Interviewer: The target is a DksA-type zinc finger protein from Photobacterium: MTTSDKLYDQLQQRLEQEHGMLSRELKHEMLLNTLVPSATAIENAELSELIVMAKSSFIPNLFDLAARMERVDAAVCSVKLGMYGLCVDCEEEIALEDLEQDPAQPRCSSCREHSRYHHDS

The starting design is a 93-residue minibinder: PSSEEVLKGLSPEEALQVRQTFNIIAALAKKKPEALLASSERHRDEMWRILAEEGAEALYDFKMDNLDSPEMGLSPEELAEVKADVDELAAEQ

The predicted pose of the binder on its target:
């Protein structure tokens, strides 16, 4: 196992740990809020259904949690597809420094910088 | 104020009405998840503002109007099914 392989393995471990934590936290928050319709519905829902419900939530805390969960889940999917570390917009490699700061980072610095300049046009 | 502060300030009656709004969201998530996500992206901040500034009844009325809107893309049959699902969820509470 090369040094680069070890670094990517560590990033993948962090990603899987966060994925598990967020999955449990999303269910927990939805079950603790007496505002959701049914404990059985939440306990039996697929992750994709929970993300849709929470992202469709007008409650900022649930939306933020679901948005992070979705971002982390997409990164886990990219690992499974052998595409981890590639920018979703331009397909160039994301800097390791950026992945070390956030293993779920979907974009290279260039594409992030471009996006920042185009809001509110 | 934080999400927790707003939600803790709800009376039991207000919390019940917010729960009914979530019943609509849950029913739509099963029937039209893509339309629901698009609608939420458009209206999420406004819905939070309505709850915080106008109250839970106003929020429910807003979401009921949204449910009937052309952008939601429900056929009459689908709309009736969603409303029946909402009633069923409410009865479980």
């Amino acid at each position: 196992m090369t040094t680069s392989d070890k670094l990517y393995d560590q990033l993948q471990q962090r990603l899987e740990q966060e994925h598990g934590m967020l999955s449990r936290e999303l269910k927990h928050e939805m079950l603790l809020n007496t505002l959701v319709p049914s404990a059985t519905a939440i306990e039996n829902a697929e992750l994709s259904e929970l993300i849709v419900m929470a992202k469709s939530s007008f409650i900022p805390n649930l939306f933020d949690l679901a948005a992070r969960m979705e971002r982390v889940d997409a990164a886990v999917c990219s690992v499974k597809l052998g595409m981890y570390g590639l920018c979703v917009d331009c397909e160039e490699e994301i800097a390791l420094e950026d992945l070390e700061q956030d293993p779920a980072q979907p974009r290279c610095s260039s594409c992030r910088e471009h996006s920042r300049y185009h809001h509110d046009s | 104020p934080s999400s927790e502060e707003v939600l803790k300030g709800l009376s039991p009656e207000e919390a019940l009405q917010v729960r009914q709004t979530f019943n609509i969201i849950a029913a739509l998530a099963k029937k039209k998840p893509e339309a629901l996500l698009a609608s939420s992206e458009r209206h999420r901040d406004e819905m939070w503002r309505i709850l915080a500034e106008e109250g839970a009844e106003a929020l429910y009325d807003f979401k009921m109007d949204n449910l009937d809107s052309p952008e939601m893309g429900l056929s009459p049959e689908e709309l009736a099914e969603v409303k029946a699902d909402v009633d069923e969820l409410a009865a479980e509470q």

Where do they meet?

Designer: The binder's first two helices cover target loop residues L35, F58 and I59, while its third lies along target V52, K55 and S56 and also reaches F58. All structures and binding outcomes here are computed predictions, not measurements. Each mutant is made from, and compared with, the best design so far, the template.

Interviewer: What does V18→N/L37→F do to the binder?

Designer: V18, in helix 2, touches target L35 and F58; L37, in helix 3, touches target V52 and K55. The pair is expected to hurt. Asparagine keeps only F58 and phenylalanine only K55, so lost hydrophobic packing may be responsible.

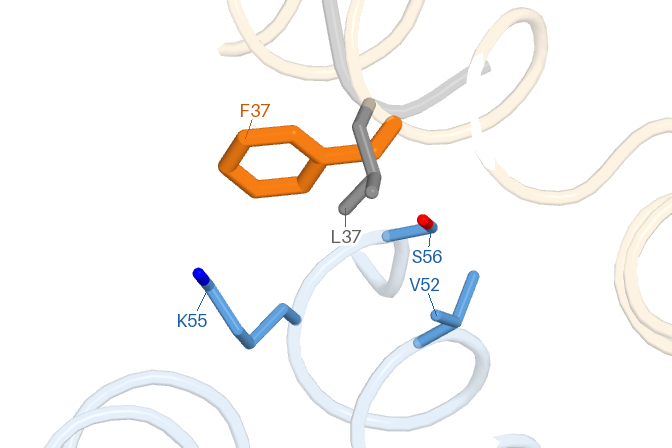
L37→F beside target V52, K55 and S56, with the old side chain gray, the new one orange and target residues blue. Here and below, any dashes link polar atoms that lie close in one sampled model; a bond that most other predictions lack is treated as absent in the text.

Interviewer: And P33→V/E92→Q?

Designer: P33, in helix 3, grazes target V52, and E92, in helix 5, grazes target S38. Predicted binding is far weaker. No reliable bound arrangement emerges, and such marginal contacts don't explain why.

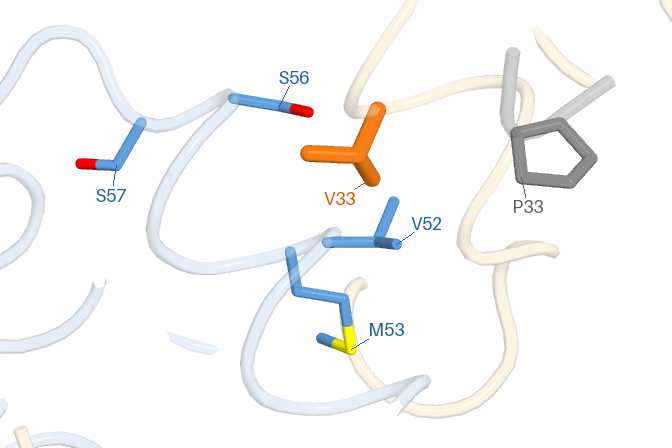
P33→V laid onto the template's pose, near target V52, M53 and S56.

Interviewer: What about L36→W/S40→T?

Designer: Both helix 3 residues rest on target S56, and S40 hydrogen-bonds to the backbone of target K55. The predicted effect is negative. The binder's placement becomes uncertain; perhaps the larger side chains crowd the target helix.

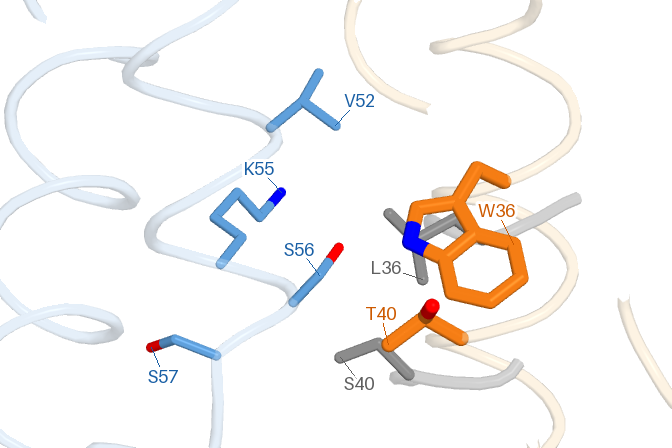
L36→W/S40→T with target V52, K55, S56 and S57.

Interviewer: How does L37→P/L89→V fare?

Designer: L37 lies against target V52 and K55, while L89, in helix 5, skims target P37. This mutant is predicted to impair binding. Its contacts can't be trusted, but proline lacks a backbone amide hydrogen and may disturb helix 3.

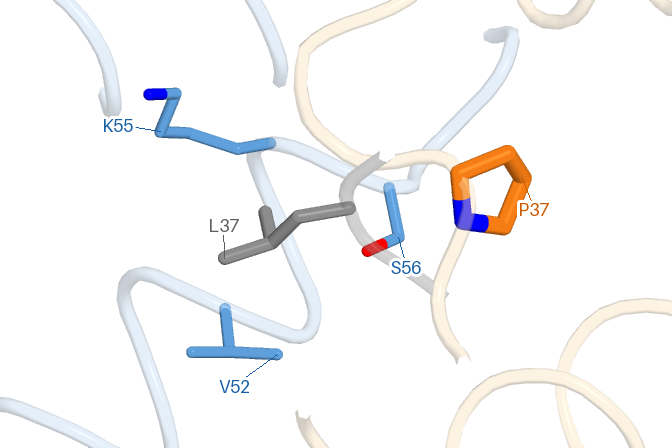
L37→P overlaid on the template's pose, beside target V52, K55 and S56.

Interviewer: What happens with S3→F/L7→Q?

Designer: In helix 1, S3 only brushes target I59, P60 and N61, while L7 contacts target L35 and I59. The pair is expected to enhance affinity and becomes the template. F3 settles against target N33 and I59, while Q7 just reaches N33. The ring plausibly covers more nonpolar surface than serine, though neither substitution is tested alone.

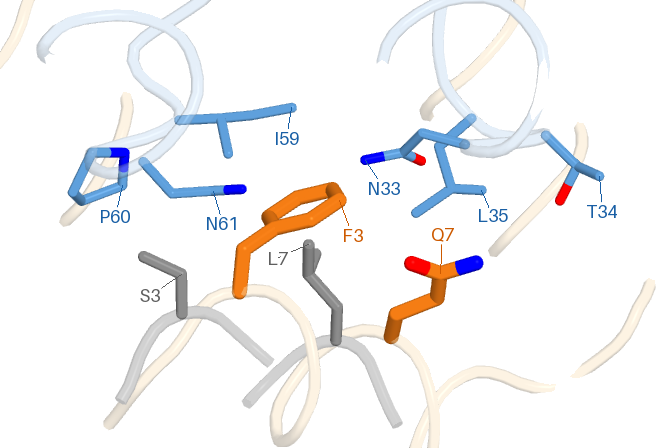
S3→F/L7→Q with target N33, L35, I59 and P60.

Interviewer: And F3→L?

Designer: F3 meets target N33 and I59. Predicted binding is about the same, so phenylalanine stays. Leucine retains I59, and binder Q7 gains a hydrogen bond to target N33. Apparently a sizeable hydrophobic side chain suffices here without being aromatic.

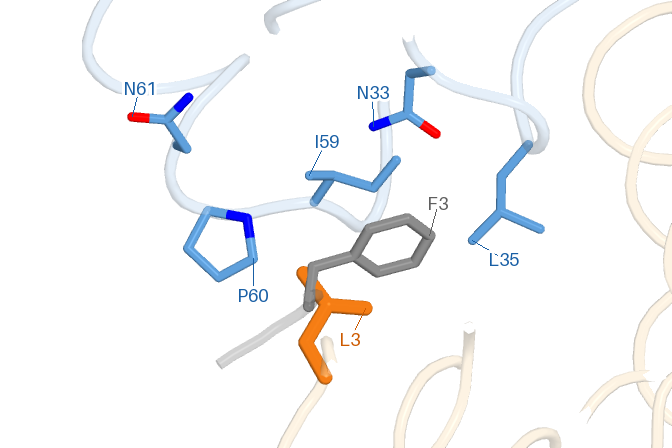
F3→L near target N33, L35 and I59.

Interviewer: What does W48→F do?

Designer: W48, in helix 3, sits against target F58 and P60. The substitution is predicted to improve binding and is carried forward. F48 keeps F58, while binder F3 picks up target P60 and binder A26 picks up target M53. The smaller ring may let the helices settle more snugly.

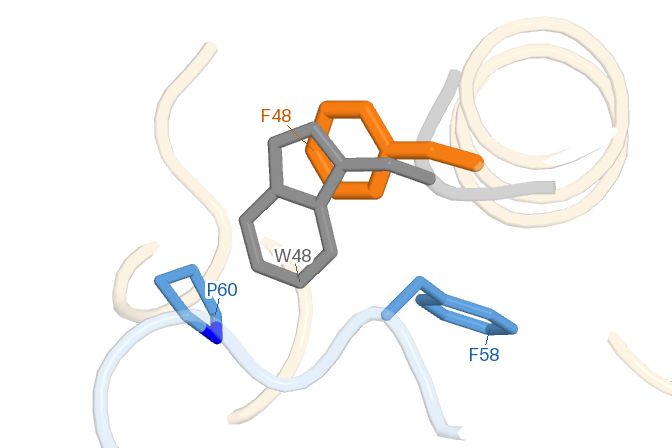
W48→F beside target F58 and P60.

Interviewer: How about N23→R?

Designer: N23, in helix 2, makes only glancing contact with target P37. Arginine is expected to reduce affinity. It finds no lasting partner, and hydrogen bonds vanish from binder R19 to the target T34 backbone and from binder E92 to target S38. A long, charged side chain may unsettle its neighbours along this loop.

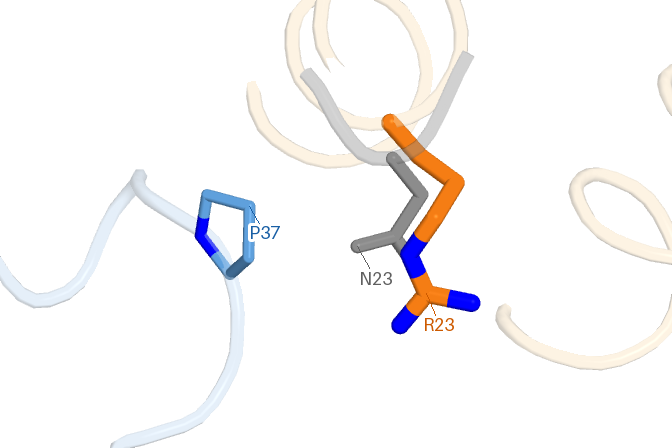
N23→R near target P37.

Interviewer: What comes of F3→P/F22→A?

Designer: F3 now touches target L35, F58, I59 and P60. F22, in helix 2, spans both target loops, at L35 to P37 and S57 to I59. The predicted effect is strongly negative. Proline retains only P60, and alanine only V36 and P37, which probably hollows out the hydrophobic centre of the interface.

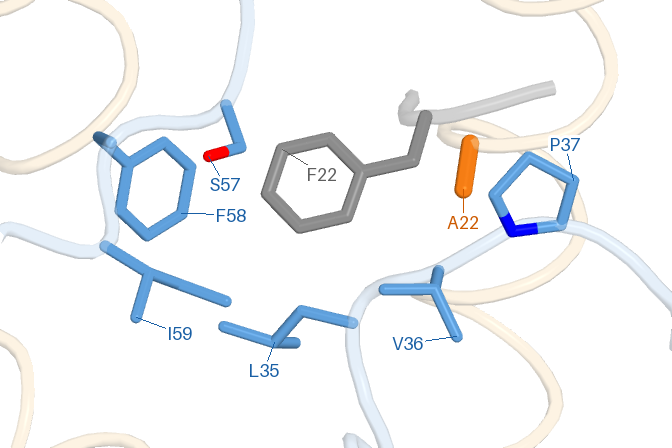
F22→A among target L35, V36, P37 and F58.

Interviewer: And F3→P alone?

Designer: F3 starts from that same patch, target L35 and F58 to P60. Predicted binding is weaker, though less so than with the pair. Proline again reaches only P60, so it seems too short to cover the patch. The comparison suggests that F22→A adds damage of its own.

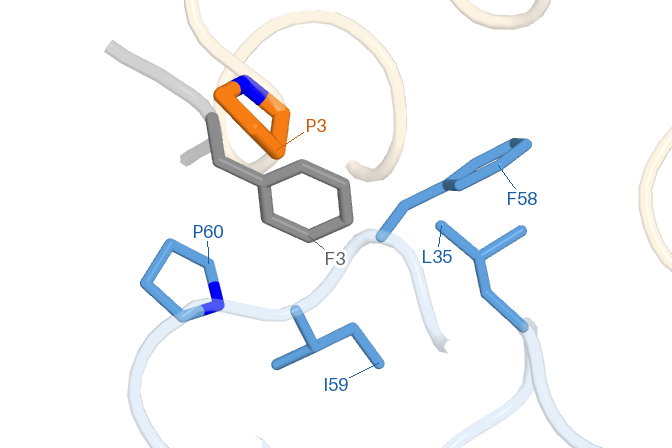
F3→P with target L35, F58, I59 and P60.

Interviewer: What about D45→E?

Designer: D45, in helix 3, has no consistent contact with the target. The predicted effect is neutral, and the template stands. Glutamate makes none either and carries the same charge, which likely explains the indifference.

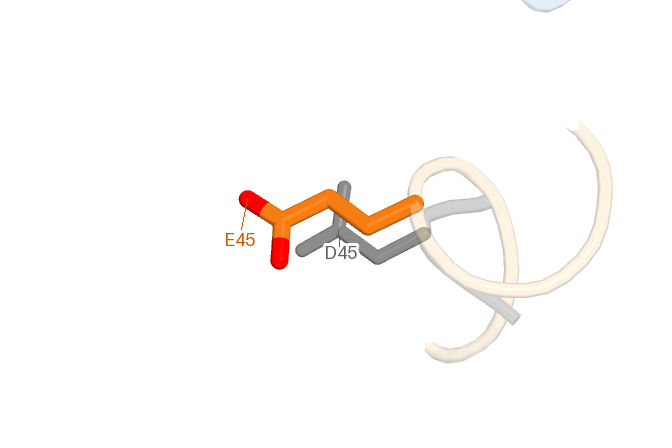
D45→E, with no target residue close enough to draw.

Interviewer: How does F22→A/S40→A turn out?

Designer: F22 bridges the two target loops, and S40 leans on target S56. Together the substitutions are expected to hurt. A40 still meets S56, but A22 holds only target V36, making the missing ring the likelier cause.

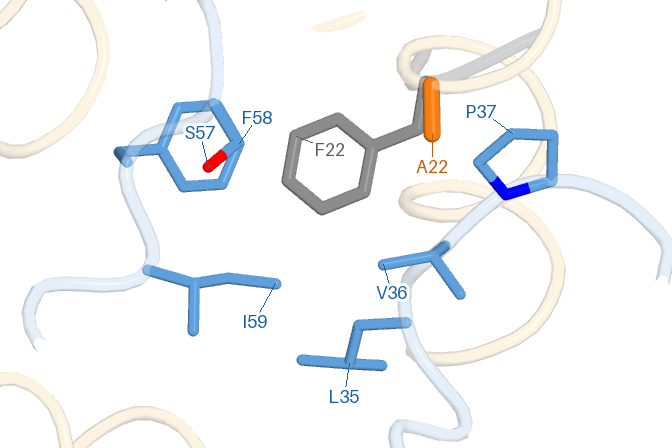
F22→A beside target L35 to P37 and S57 to I59.

Interviewer: And L36→M/H43→R?

Designer: In helix 3, L36 touches target S56, while H43 has no regular partner on the target. Predicted binding is stronger, and this becomes the template. M36 lies on target V52, and R43 hydrogen-bonds to S56. Binder R19 and N23 also gain hydrogen bonds to the target backbone at N33 and S38, respectively. Longer, flexible side chains may reach the target helix better, but the credit can't be divided.

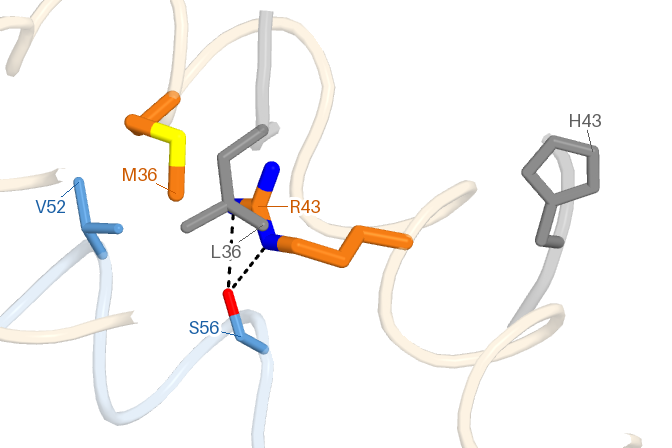
L36→M/H43→R with target V52 and S56.

Interviewer: What does L10→V/E92→T do?

Designer: L10, in a loop, contacts target L35, and E92 now rests on target T40 and hydrogen-bonds to it. The pair is expected to reduce affinity sharply. V10 hardly reaches L35, T92 merely skims target S38 and T40, and binder R19 loses its backbone bonds to target N33 and V36. Both replacements may simply be too short.

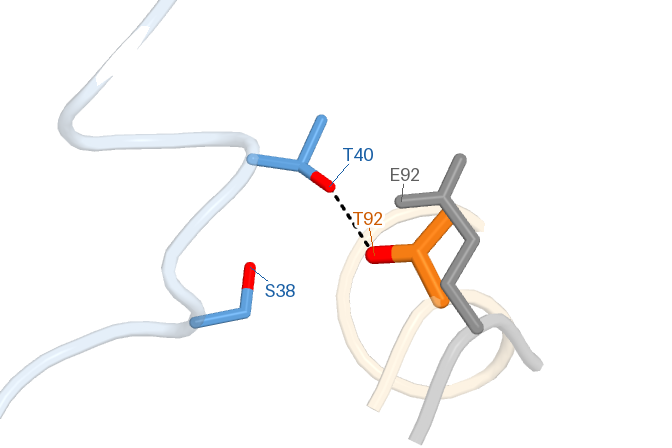
E92→T near target S38 and T40.

Interviewer: How about K30→M?

Designer: K30, in helix 2, lies against target E49. Methionine is predicted to impair binding severely. It moves to target M53, and binder R19 loses contacts with target N33, P37 and S38. Lysine's positive charge probably complements E49 in a way a neutral chain cannot.

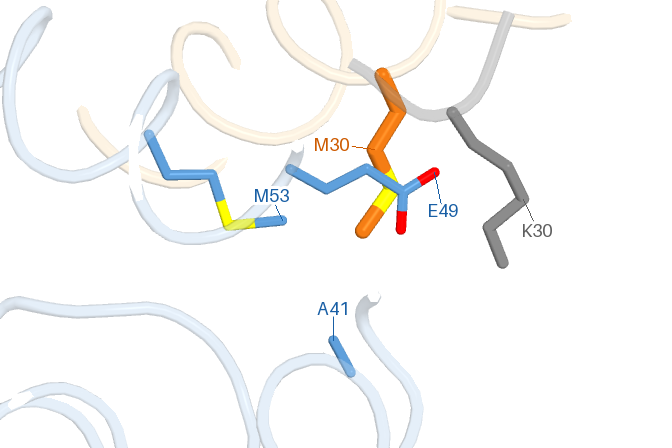
K30→M with target A41, E49 and M53.

Interviewer: What happens with M36→A/L37→R?

Designer: Both residues cover target V52, and L37 also touches target E70. Predicted binding is much weaker. There is no dependable pose to inspect, but trimming one nonpolar side chain and charging the other plausibly leaves V52 poorly covered, despite the acidic E70 nearby.

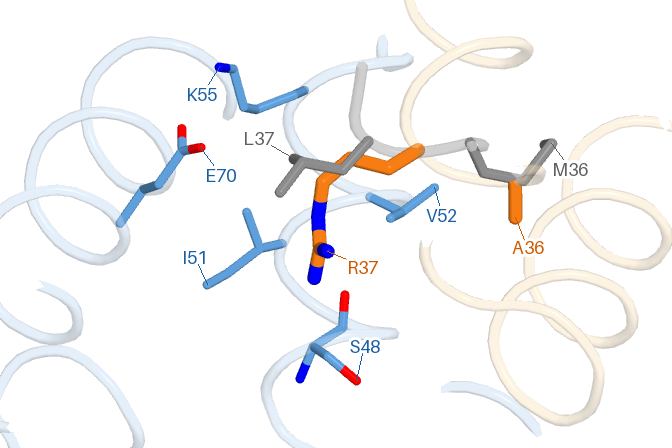
M36→A/L37→R laid onto the template's pose, near target V52, K55 and E70.

Interviewer: And F22→Q/M36→I?

Designer: F22 contacts target L35 to P37, S57 and F58, and M36 contacts target V52. This mutant is expected to hurt badly. Where it sits is unclear. A polar amide probably suits the hydrophobic centre poorly, although the branched isoleucine could contribute.

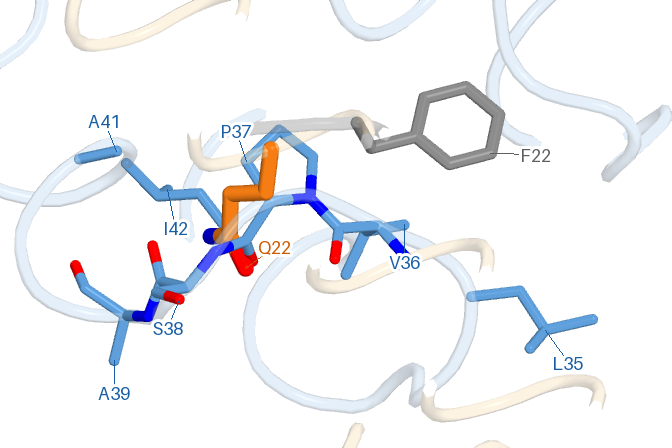
F22→Q overlaid on the template's pose, beside target L35, V36, P37 and S38.

Interviewer: What about M47→F?

Designer: M47, in helix 3, presses against target F58. The predicted effect is negative, and large. Phenylalanine still touches F58, yet binder R19 loses its hold on target N33, P37 and S38. The rigid ring might shift the binder, but the local contact doesn't explain the drop.

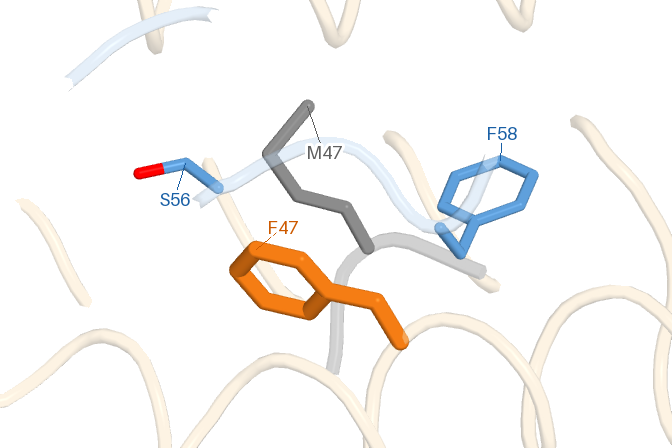
M47→F beside target S56 and F58.

Interviewer: Which design comes out best overall?

Designer: The one carrying S3→F/L7→Q/L36→M/H43→R/W48→F, with a confidently modelled interface and far stronger predicted binding than the start: PSFEEVQKGLSPEEALQVRQTFNIIAALAKKKPEAMLASSERRRDEMFRILAEEGAEALYDFKMDNLDSPEMGLSPEELAEVKADVDELAAEQ

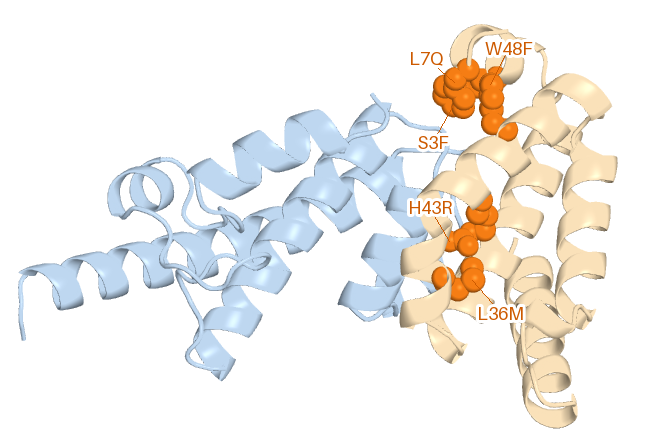
The whole final complex, target pale blue and binder pale orange, with side chains that differ from the start as orange spheres.

Interviewer: So what does this target want from a binder?

Designer: The predictions favor hydrophobic cover for target L35, F58 and I59, with phenylalanine at binder position 22 and phenylalanine or leucine at 3. Around target F58, fit seems to matter more than bulk: methionine is preferred to phenylalanine at binder 47, and phenylalanine to tryptophan at 48. Binder M36 and L37 supply nonpolar cover for target V52, though that evidence comes from paired substitutions.

Around this centre, they favor polar side chains with reach. Binder K30 sits by target E49, while binder R19 hydrogen-bonds to the target's loop backbone, N23 to target S38, R43 to target S56 and E92 to target T40. They argue against proline at binder 3, a small or polar residue at 22, arginine at 23 and removing the charge at 30, and, less certainly, against replacing L37 or shortening L10 and E92.